A phenylalanine on one helix of the target sits against both a tyrosine and a tryptophan from the binder's framework, forming an aromatic cluster at one end of a largely helical site. The target is a VPS37 C-terminal domain-containing protein from Caenorhabditis, possibly just one domain of it, and the binder is a nanobody.

Target: MATQLEAMHMELARMDQELADLEVQLVDAHNDFDEFVGDFIDRGLPIQEGDFPDFLEHVDRIITLKERQNALEDRKAALERRVSDSCLVSPCPRLF

Starting nanobody: QVQLQESGGGLEQPGGSLRLSCATSGVTFSLSVIGWYRQAPGKQRELVATFTLDDDTLYADFVEGRFTISRDNAKNTVYLQMNGLRPEDTAVYYCHAGTRDRALREILEYWGQGTQVTVSS

Backbone model:
Amino acid sequence: MATQLEAMHMELARMDQELADLEVQLVDAHNDFDEFVGDFIDRGLPIQEGDFPDFLEHVDRIITLKERQNALEDRKAALERRVSDSCLVSPCPRLF
Amino acid sequence: QVQLQESGGGLEQPGGSLRLSCATSGVTFSLSVIGWYRQAPGKQRELVATFTLDDDTLYADFVEGRFTISRDNAKNTVYLQMNGLRPEDTAVYYCHAGTRDRALREILEYWGQGTQVTVSS
């Protein structure tokens, strides 16, 4: 019980670190997208069909990171429920 | 299956107005970019107005505040309100979506058939 509960708290901490890393990557991806769009605005140029591969690459990166973040949040919530259920059966301190 | 169908094009006089509609099916707006592009004869398709992620919008410089993009999530429809029409706005207007295909794990592009907008000179 205690060793397995301790392992679950360690996994929650790893998930929290991964979520923090994803948030940094999302901010970077949004900044890169804003810079790409801003280059066209600064030059007074239209975004044309020939630009779409690059435009959609930025969009794909952002969506991909959001999907990974959502999936990890779901996995974290499921593990948190397992920890909570273990504490209802036997008392345990929360590790923070 | 993603499908896009435009309507609302036609012939107008300079200074006139048109409202274009793009009926969508199979598009999740929160995970897609979707908007309007136009193609005049002999030119590439160019961005007119689009929703980007997080409900932001992007307009081409030539729009100069004359057009407004909007959407109705309940009807799965995106609109382009075009006011102050000029002869240089004459083009085929296309609805376009870039949306993620979950099976392929990549963004795919979808285009409507286009609707002709003609502004008399």

Numbering is sequential along each chain and follows no antibody scheme. All structures here are predicted, and every effect is computed at their interface rather than measured.

That phenylalanine is the target's F52, held by the binder's Y37 and W111. The binder's CDR loops reach over the target's nonpolar L56, V59 and I63, which are bordered by charged D60, K66 and E67. Each round mutates the reference, meaning the best design so far, and is judged against it.

In round 1, the T52V+I107F form of the binder is predicted to grip the target more tightly. In CDR2, valine keeps threonine's contact with the target's F33 while shedding a hydroxyl. In CDR3, phenylalanine covers the target's L56, V59 and D60, as isoleucine did, and also reaches I63. Both changes plausibly suit a nonpolar surface, though neither can be credited alone. The pair enters the reference, despite losing a salt bridge from the binder's D54 to the target's K66.

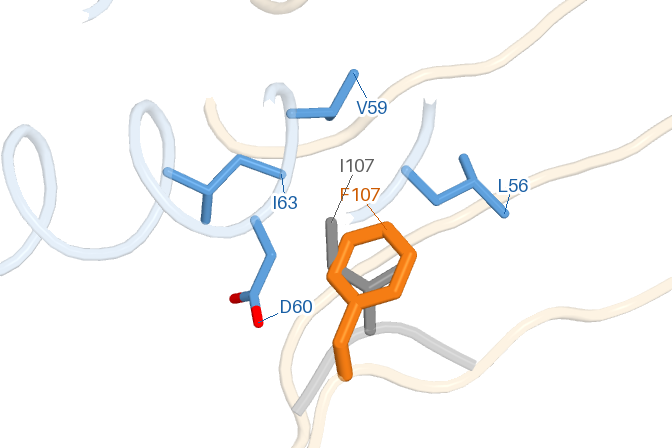
I107F, with the old side chain in gray, the new one in orange and the target's L56, V59, D60 and I63 in blue. Dashes in these pictures mark polar contacts in a single prediction; only those that persist from model to model count as bonds in the text.

In round 2, the sequence containing R100Y is expected to bind far more loosely. The binder's R100, in CDR3, forms a salt bridge with the target's D60, hydrogen-bonds to T64 and lies against I63. Tyrosine has neither the charge nor the flexibility of arginine, which may be why the variant cannot be placed reliably.

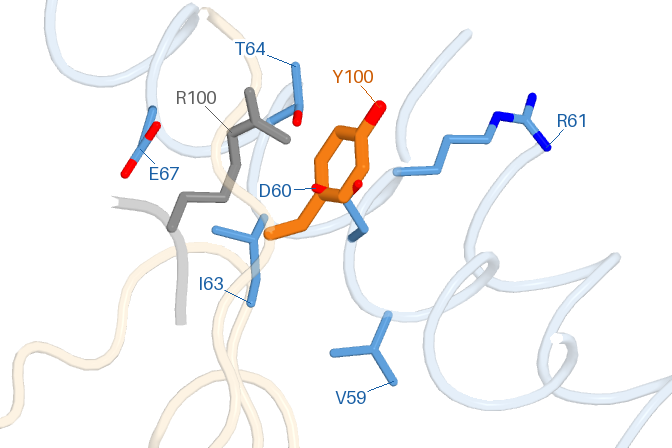
R100Y laid onto the earlier design's pose, near the target's D60, I63, T64 and E67.

With R100N in round 3, computed binding comes out about equal to the reference. Asparagine gives up arginine's contacts but finds a hydrogen bond to the target's E67, which may compensate. The reference keeps R100.

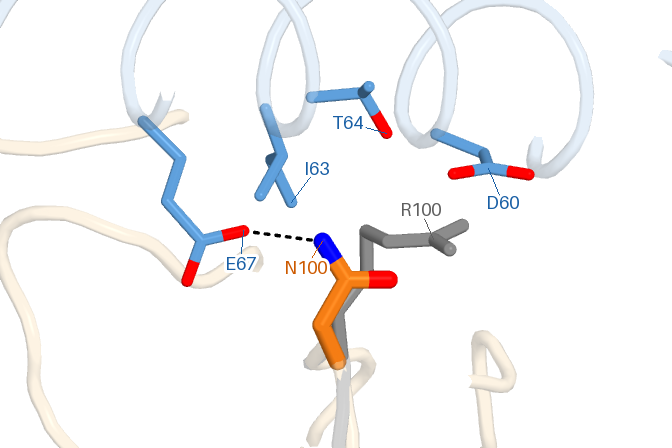
R100N beside the target's D60, I63, T64 and E67.

In round 4, V33I renders the binder more potent in predicted binding. Valine at this CDR1 position touches only the target's V59, whereas isoleucine also reaches F55 and L56. The extra carbon appears to fill space against the nonpolar helix face, and I33 is carried forward.

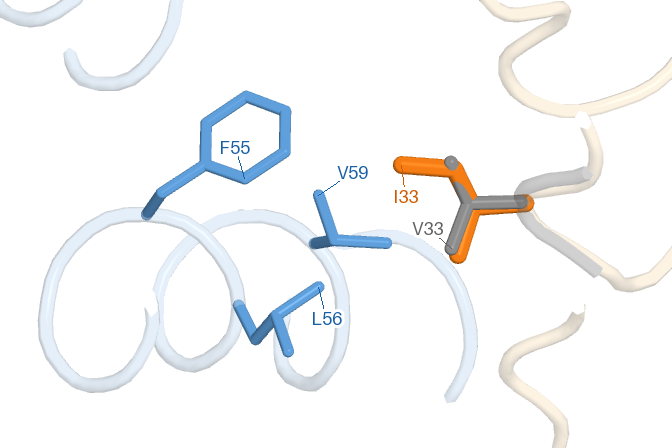
V33I beside the target's F55, L56 and V59.

Round 5's V52L+F107L form has a much weaker modelled grip. The binder's L52 still meets the target's F33, and its L107 still meets L56, V59 and D60, so these contacts do not explain the size of the drop. Elsewhere, the binder's I33 loses the target's L56 and its L31 loses E67. Shape may matter beyond hydrophobicity, but the two mutations cannot be separated.

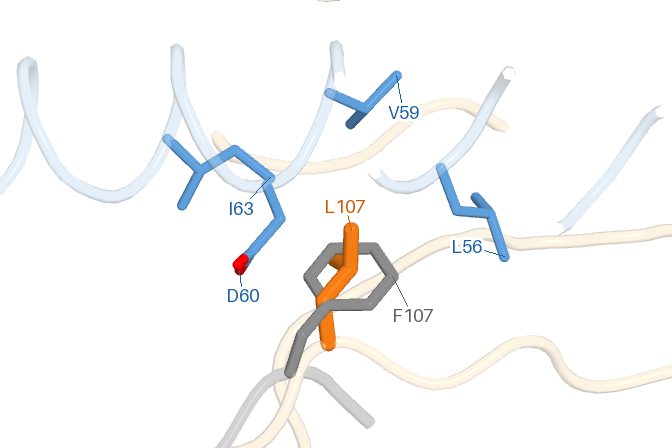
F107L beside the target's L56, V59, D60 and I63.

In round 6, the sequence containing L31P+G98F is predicted to bind far more loosely, and no dependable complex emerges. In the reference, L31 of CDR1 rests on the target's K66 and E67, while G98 of CDR3 only grazes I63. Proline restricts the backbone, and phenylalanine needs room that glycine does not, so either could disturb its loop.

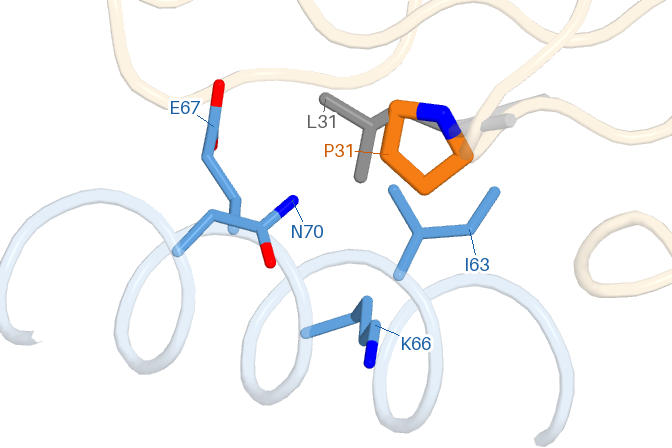
L31P laid onto the earlier design's pose, near the target's I63, K66, E67 and N70.

With L58F+E109W in round 7, expected binding is far weaker than for the reference. L58 in CDR2 normally lies against the target's V37 and F55, and E109 in CDR3 against L56. Both replacements are bulky aromatics and might crowd the interface, but the pose is too uncertain to tell.

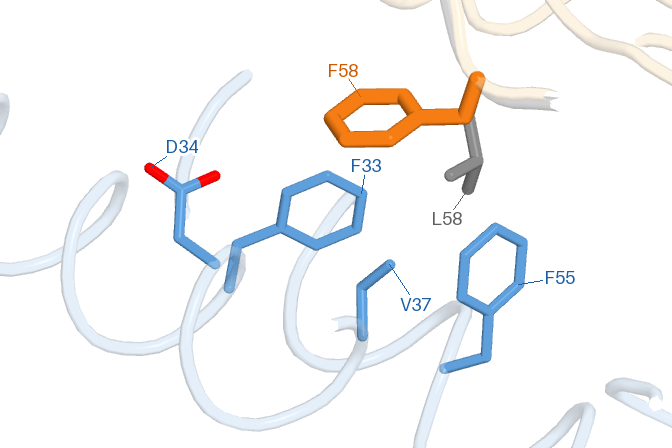
L58F laid onto the earlier design's pose, near the target's F33, D34, V37 and F55.

In round 8, L53I+G98P makes the binder much less potent in the prediction, with no trustworthy pose. The reference's L53, in CDR2, contacts the target's I62, I63 and K66. Isoleucine moves the branch closer to the backbone, while proline removes flexibility from CDR3. Both variants that replace the binder's G98 fare badly, although each carries another mutation.

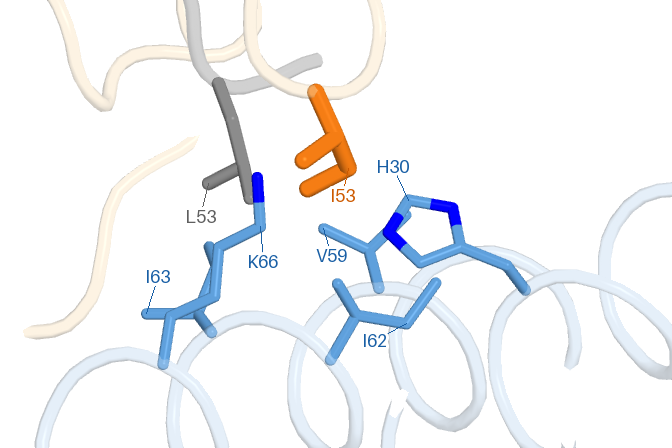
L53I beside the target's H30, V59, I62, I63 and K66.

Round 9 returns to R100N, now alongside I33, and this form is computed to grip far less tightly. Arginine's links to the target's D60 and T64 are removed again, but this time the model settles on no convincing arrangement. The contacts do not explain the difference from round 3. A neutral result in one background is no guarantee in another.

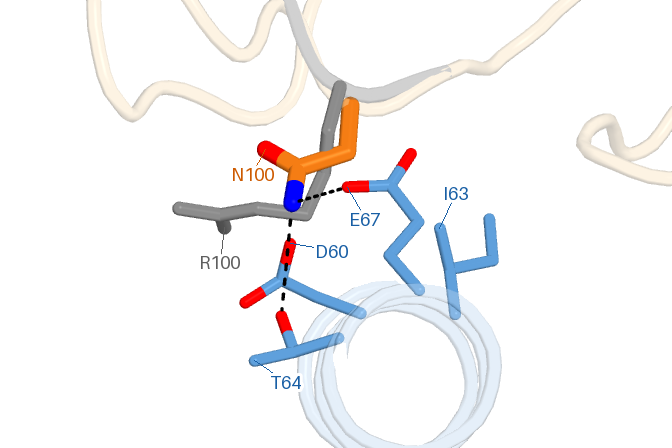
R100N in the I33 background, with the target's D60, I63, T64 and E67.

In round 10, the sequence containing I33K+L58F binds much more loosely in the model, and its placement is uncertain. Lysine brings a charge to where isoleucine met the target's F55, L56 and V59, which is probably costly. However, L58F also alters a side chain touching the target's V37 and F55, so the cause is unresolved.

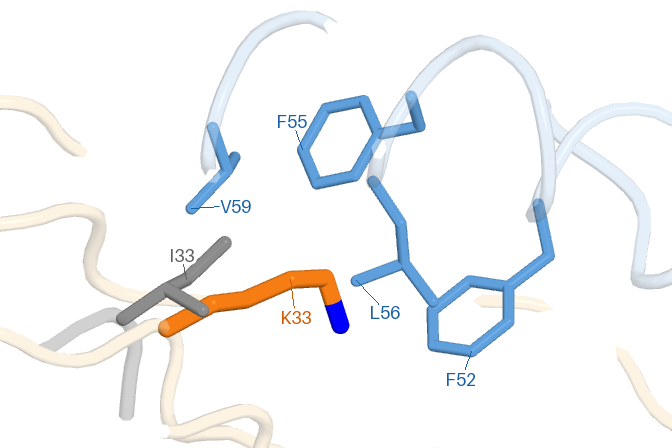
I33K beside the target's F52, F55, L56 and V59.

With L53R in round 11, predicted binding falls far below the reference, without a credible pose. Leucine's neighbors on the target are nonpolar I62 and I63 and positive K66. A long, positive arginine is plausibly both crowded and repelled there.

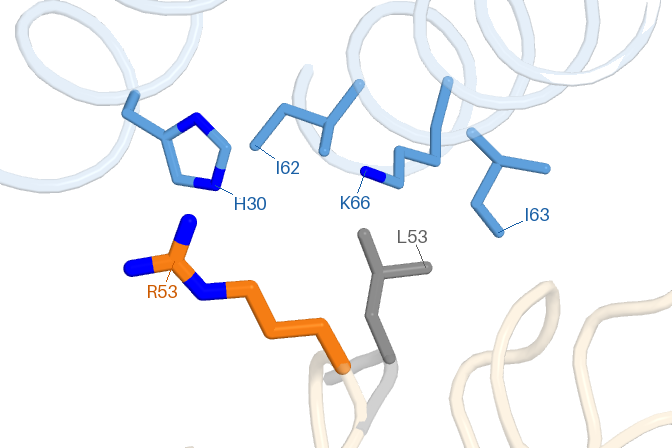
L53R laid onto the earlier design's pose, near the target's H30, I62, I63 and K66.

In round 12, I33V+F107S leaves the binder far less potent in computed binding. Serine only brushes the target's P53 and L56, where phenylalanine covered L56, V59 and D60. The pose shifts: the binder's V33 meets the target's F52 instead of F55, and its L31 leaves K66 and E67. A new salt bridge from the binder's R102 to the target's D60 apparently cannot offset shrinking both side chains.

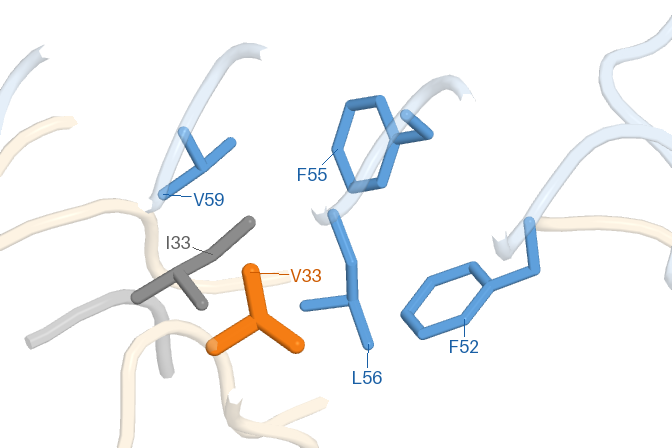
I33V beside the target's F52, F55, L56 and V59.

Round 13's S32N form is expected to grip less tightly. In CDR1, asparagine presses against the target's I63, which serine hardly reached. Its neighbors lose out, however: the binder's L31 parts from the target's K66 and E67, and its I33 from F55. The larger side chain seems to displace the loop, so a local gain becomes a net loss.

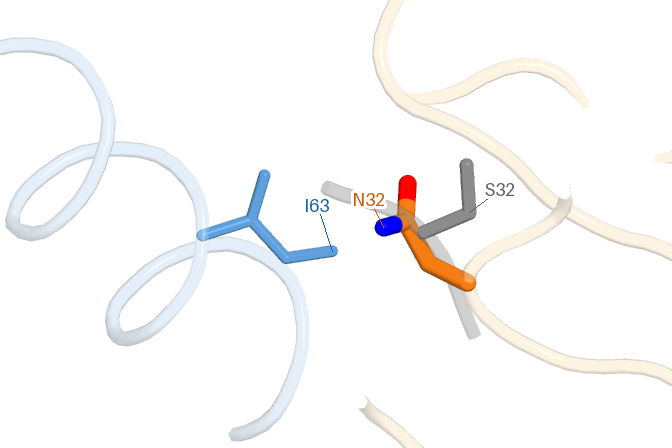
S32N beside the target's I63.

In round 14, the sequence containing L58Y binds with essentially unchanged predicted tightness. Tyrosine keeps the target's V37 but loses F55, which the binder's L47 picks up, and the binder's D56 gains a hydrogen bond to the target's H30. An aromatic ring can evidently fit here, so bulk at this position alone is a poor explanation for rounds 7 and 10. The reference retains L58.

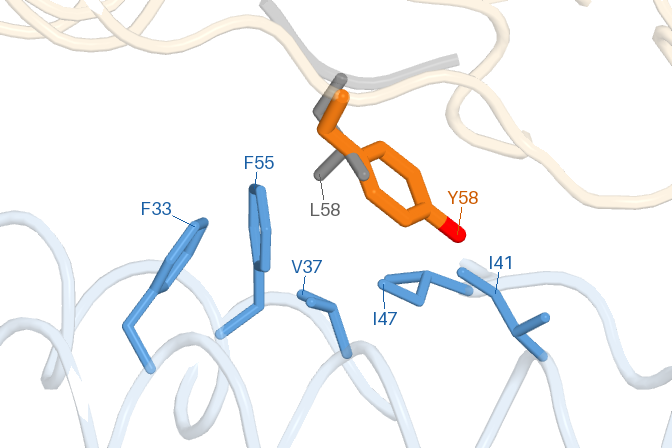
L58Y beside the target's F33, V37, I41, I47 and F55.

With F107R in round 15, modelled binding comes out far weaker, and the binder has no well-defined position. Arginine might seem a match for the target's D60, but phenylalanine also covers L56 and V59. Replacing that nonpolar cover with a charged group is the likely cost.

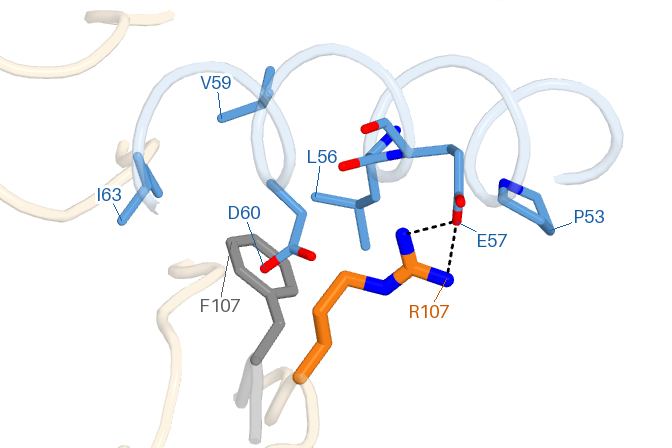
F107R beside the target's P53, L56, E57, V59, D60 and I63.

In round 16, L53T renders the binder more potent in predicted binding. Threonine gives up the target's I62 and I63 and keeps only K66. In exchange, the binder's V52 reaches the target's V59, and its D55 meets H30 and forms a salt bridge with K66. The smaller residue appears to let CDR2 settle more favorably, and T53 joins the reference.

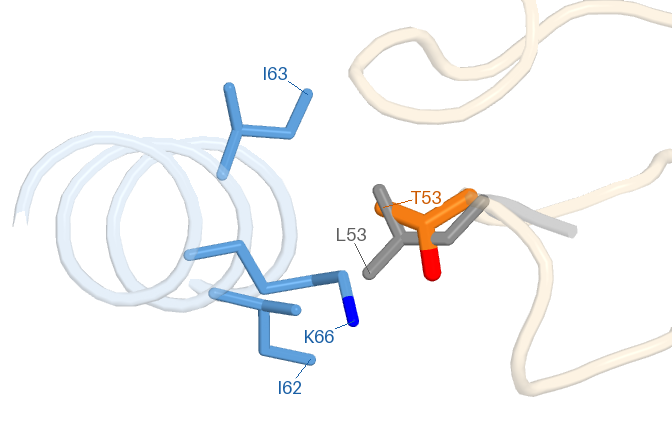
L53T beside the target's I62, I63 and K66.

Round 17's T53I form is computed to grip less tightly. Isoleucine regains the target's I62 and I63, but the contacts that the binder's V52 and D55 just gained disappear, including the salt bridge. Since both side chains are beta-branched, threonine's advantage probably lies in its size or its hydroxyl.

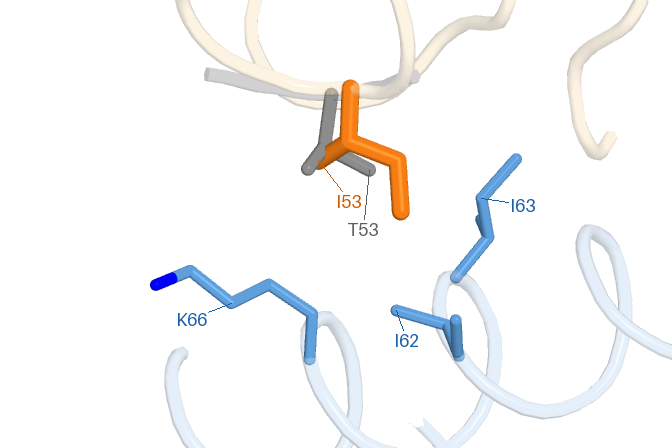
T53I beside the target's I62, I63 and K66.

In round 18, the sequence containing T53L+F107I is predicted to bind more loosely. Leucine recovers the target's I62 and I63, while the binder's V52 loses V59 and its D55 loses contact with H30. The binder's I107 touches only the target's D60, leaving L56 and V59. The result agrees with round 16, but it cannot isolate the value of F107.

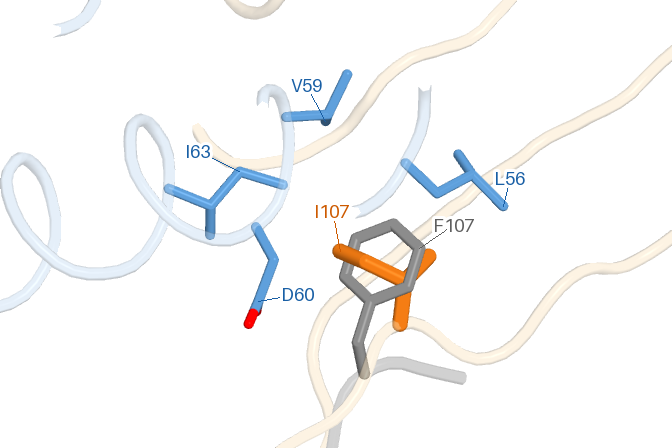
F107I beside the target's L56, V59, D60 and I63.

The best design overall is the one from round 16, carrying V33I+T52V+L53T+I107F. It is predicted to bind far better than the starting nanobody, with a confidently modelled interface.

Final nanobody: QVQLQESGGGLEQPGGSLRLSCATSGVTFSLSIIGWYRQAPGKQRELVATFVTDDDTLYADFVEGRFTISRDNAKNTVYLQMNGLRPEDTAVYYCHAGTRDRALREFLEYWGQGTQVTVSS

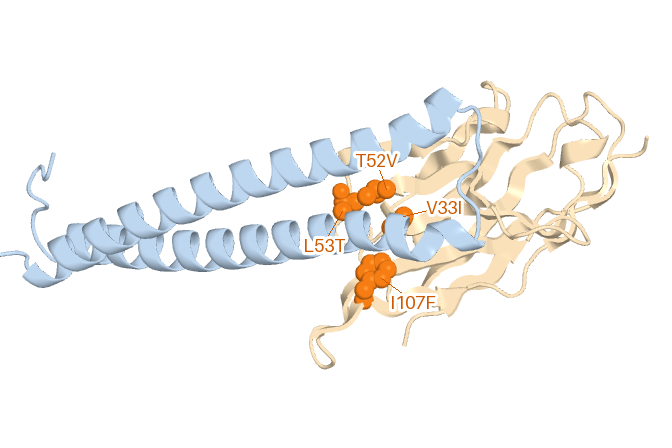
The final complex, with the target in pale blue, the binder in pale orange and side chains that differ from the start as orange spheres.

Against this target, the predictions favor nonpolar cover for F55, L56 and V59, supplied by isoleucine at binder position 33, valine at 52 and phenylalanine at 107, though the last two were gained together. Binder position 58 accepts leucine or tyrosine against the target's V37. The framework contacts were never mutated but persist, with the binder's Y37 and W111 on the target's F52, and its R45 and L47 making backbone hydrogen bonds to the target's E49 and I47.

At the charged border, the predictions favor arginine at binder position 100, facing the target's D60 and T64, and a small threonine at 53, which appears to let the binder's D55 pair with the target's K66. They disfavor arginine at binder positions 53 or 107, larger nonpolar residues at 53 and asparagine at 32. On evidence from paired mutations only, it also seems safer to keep the binder's L31 and G98, and to avoid lysine at 33 or a smaller side chain at 107.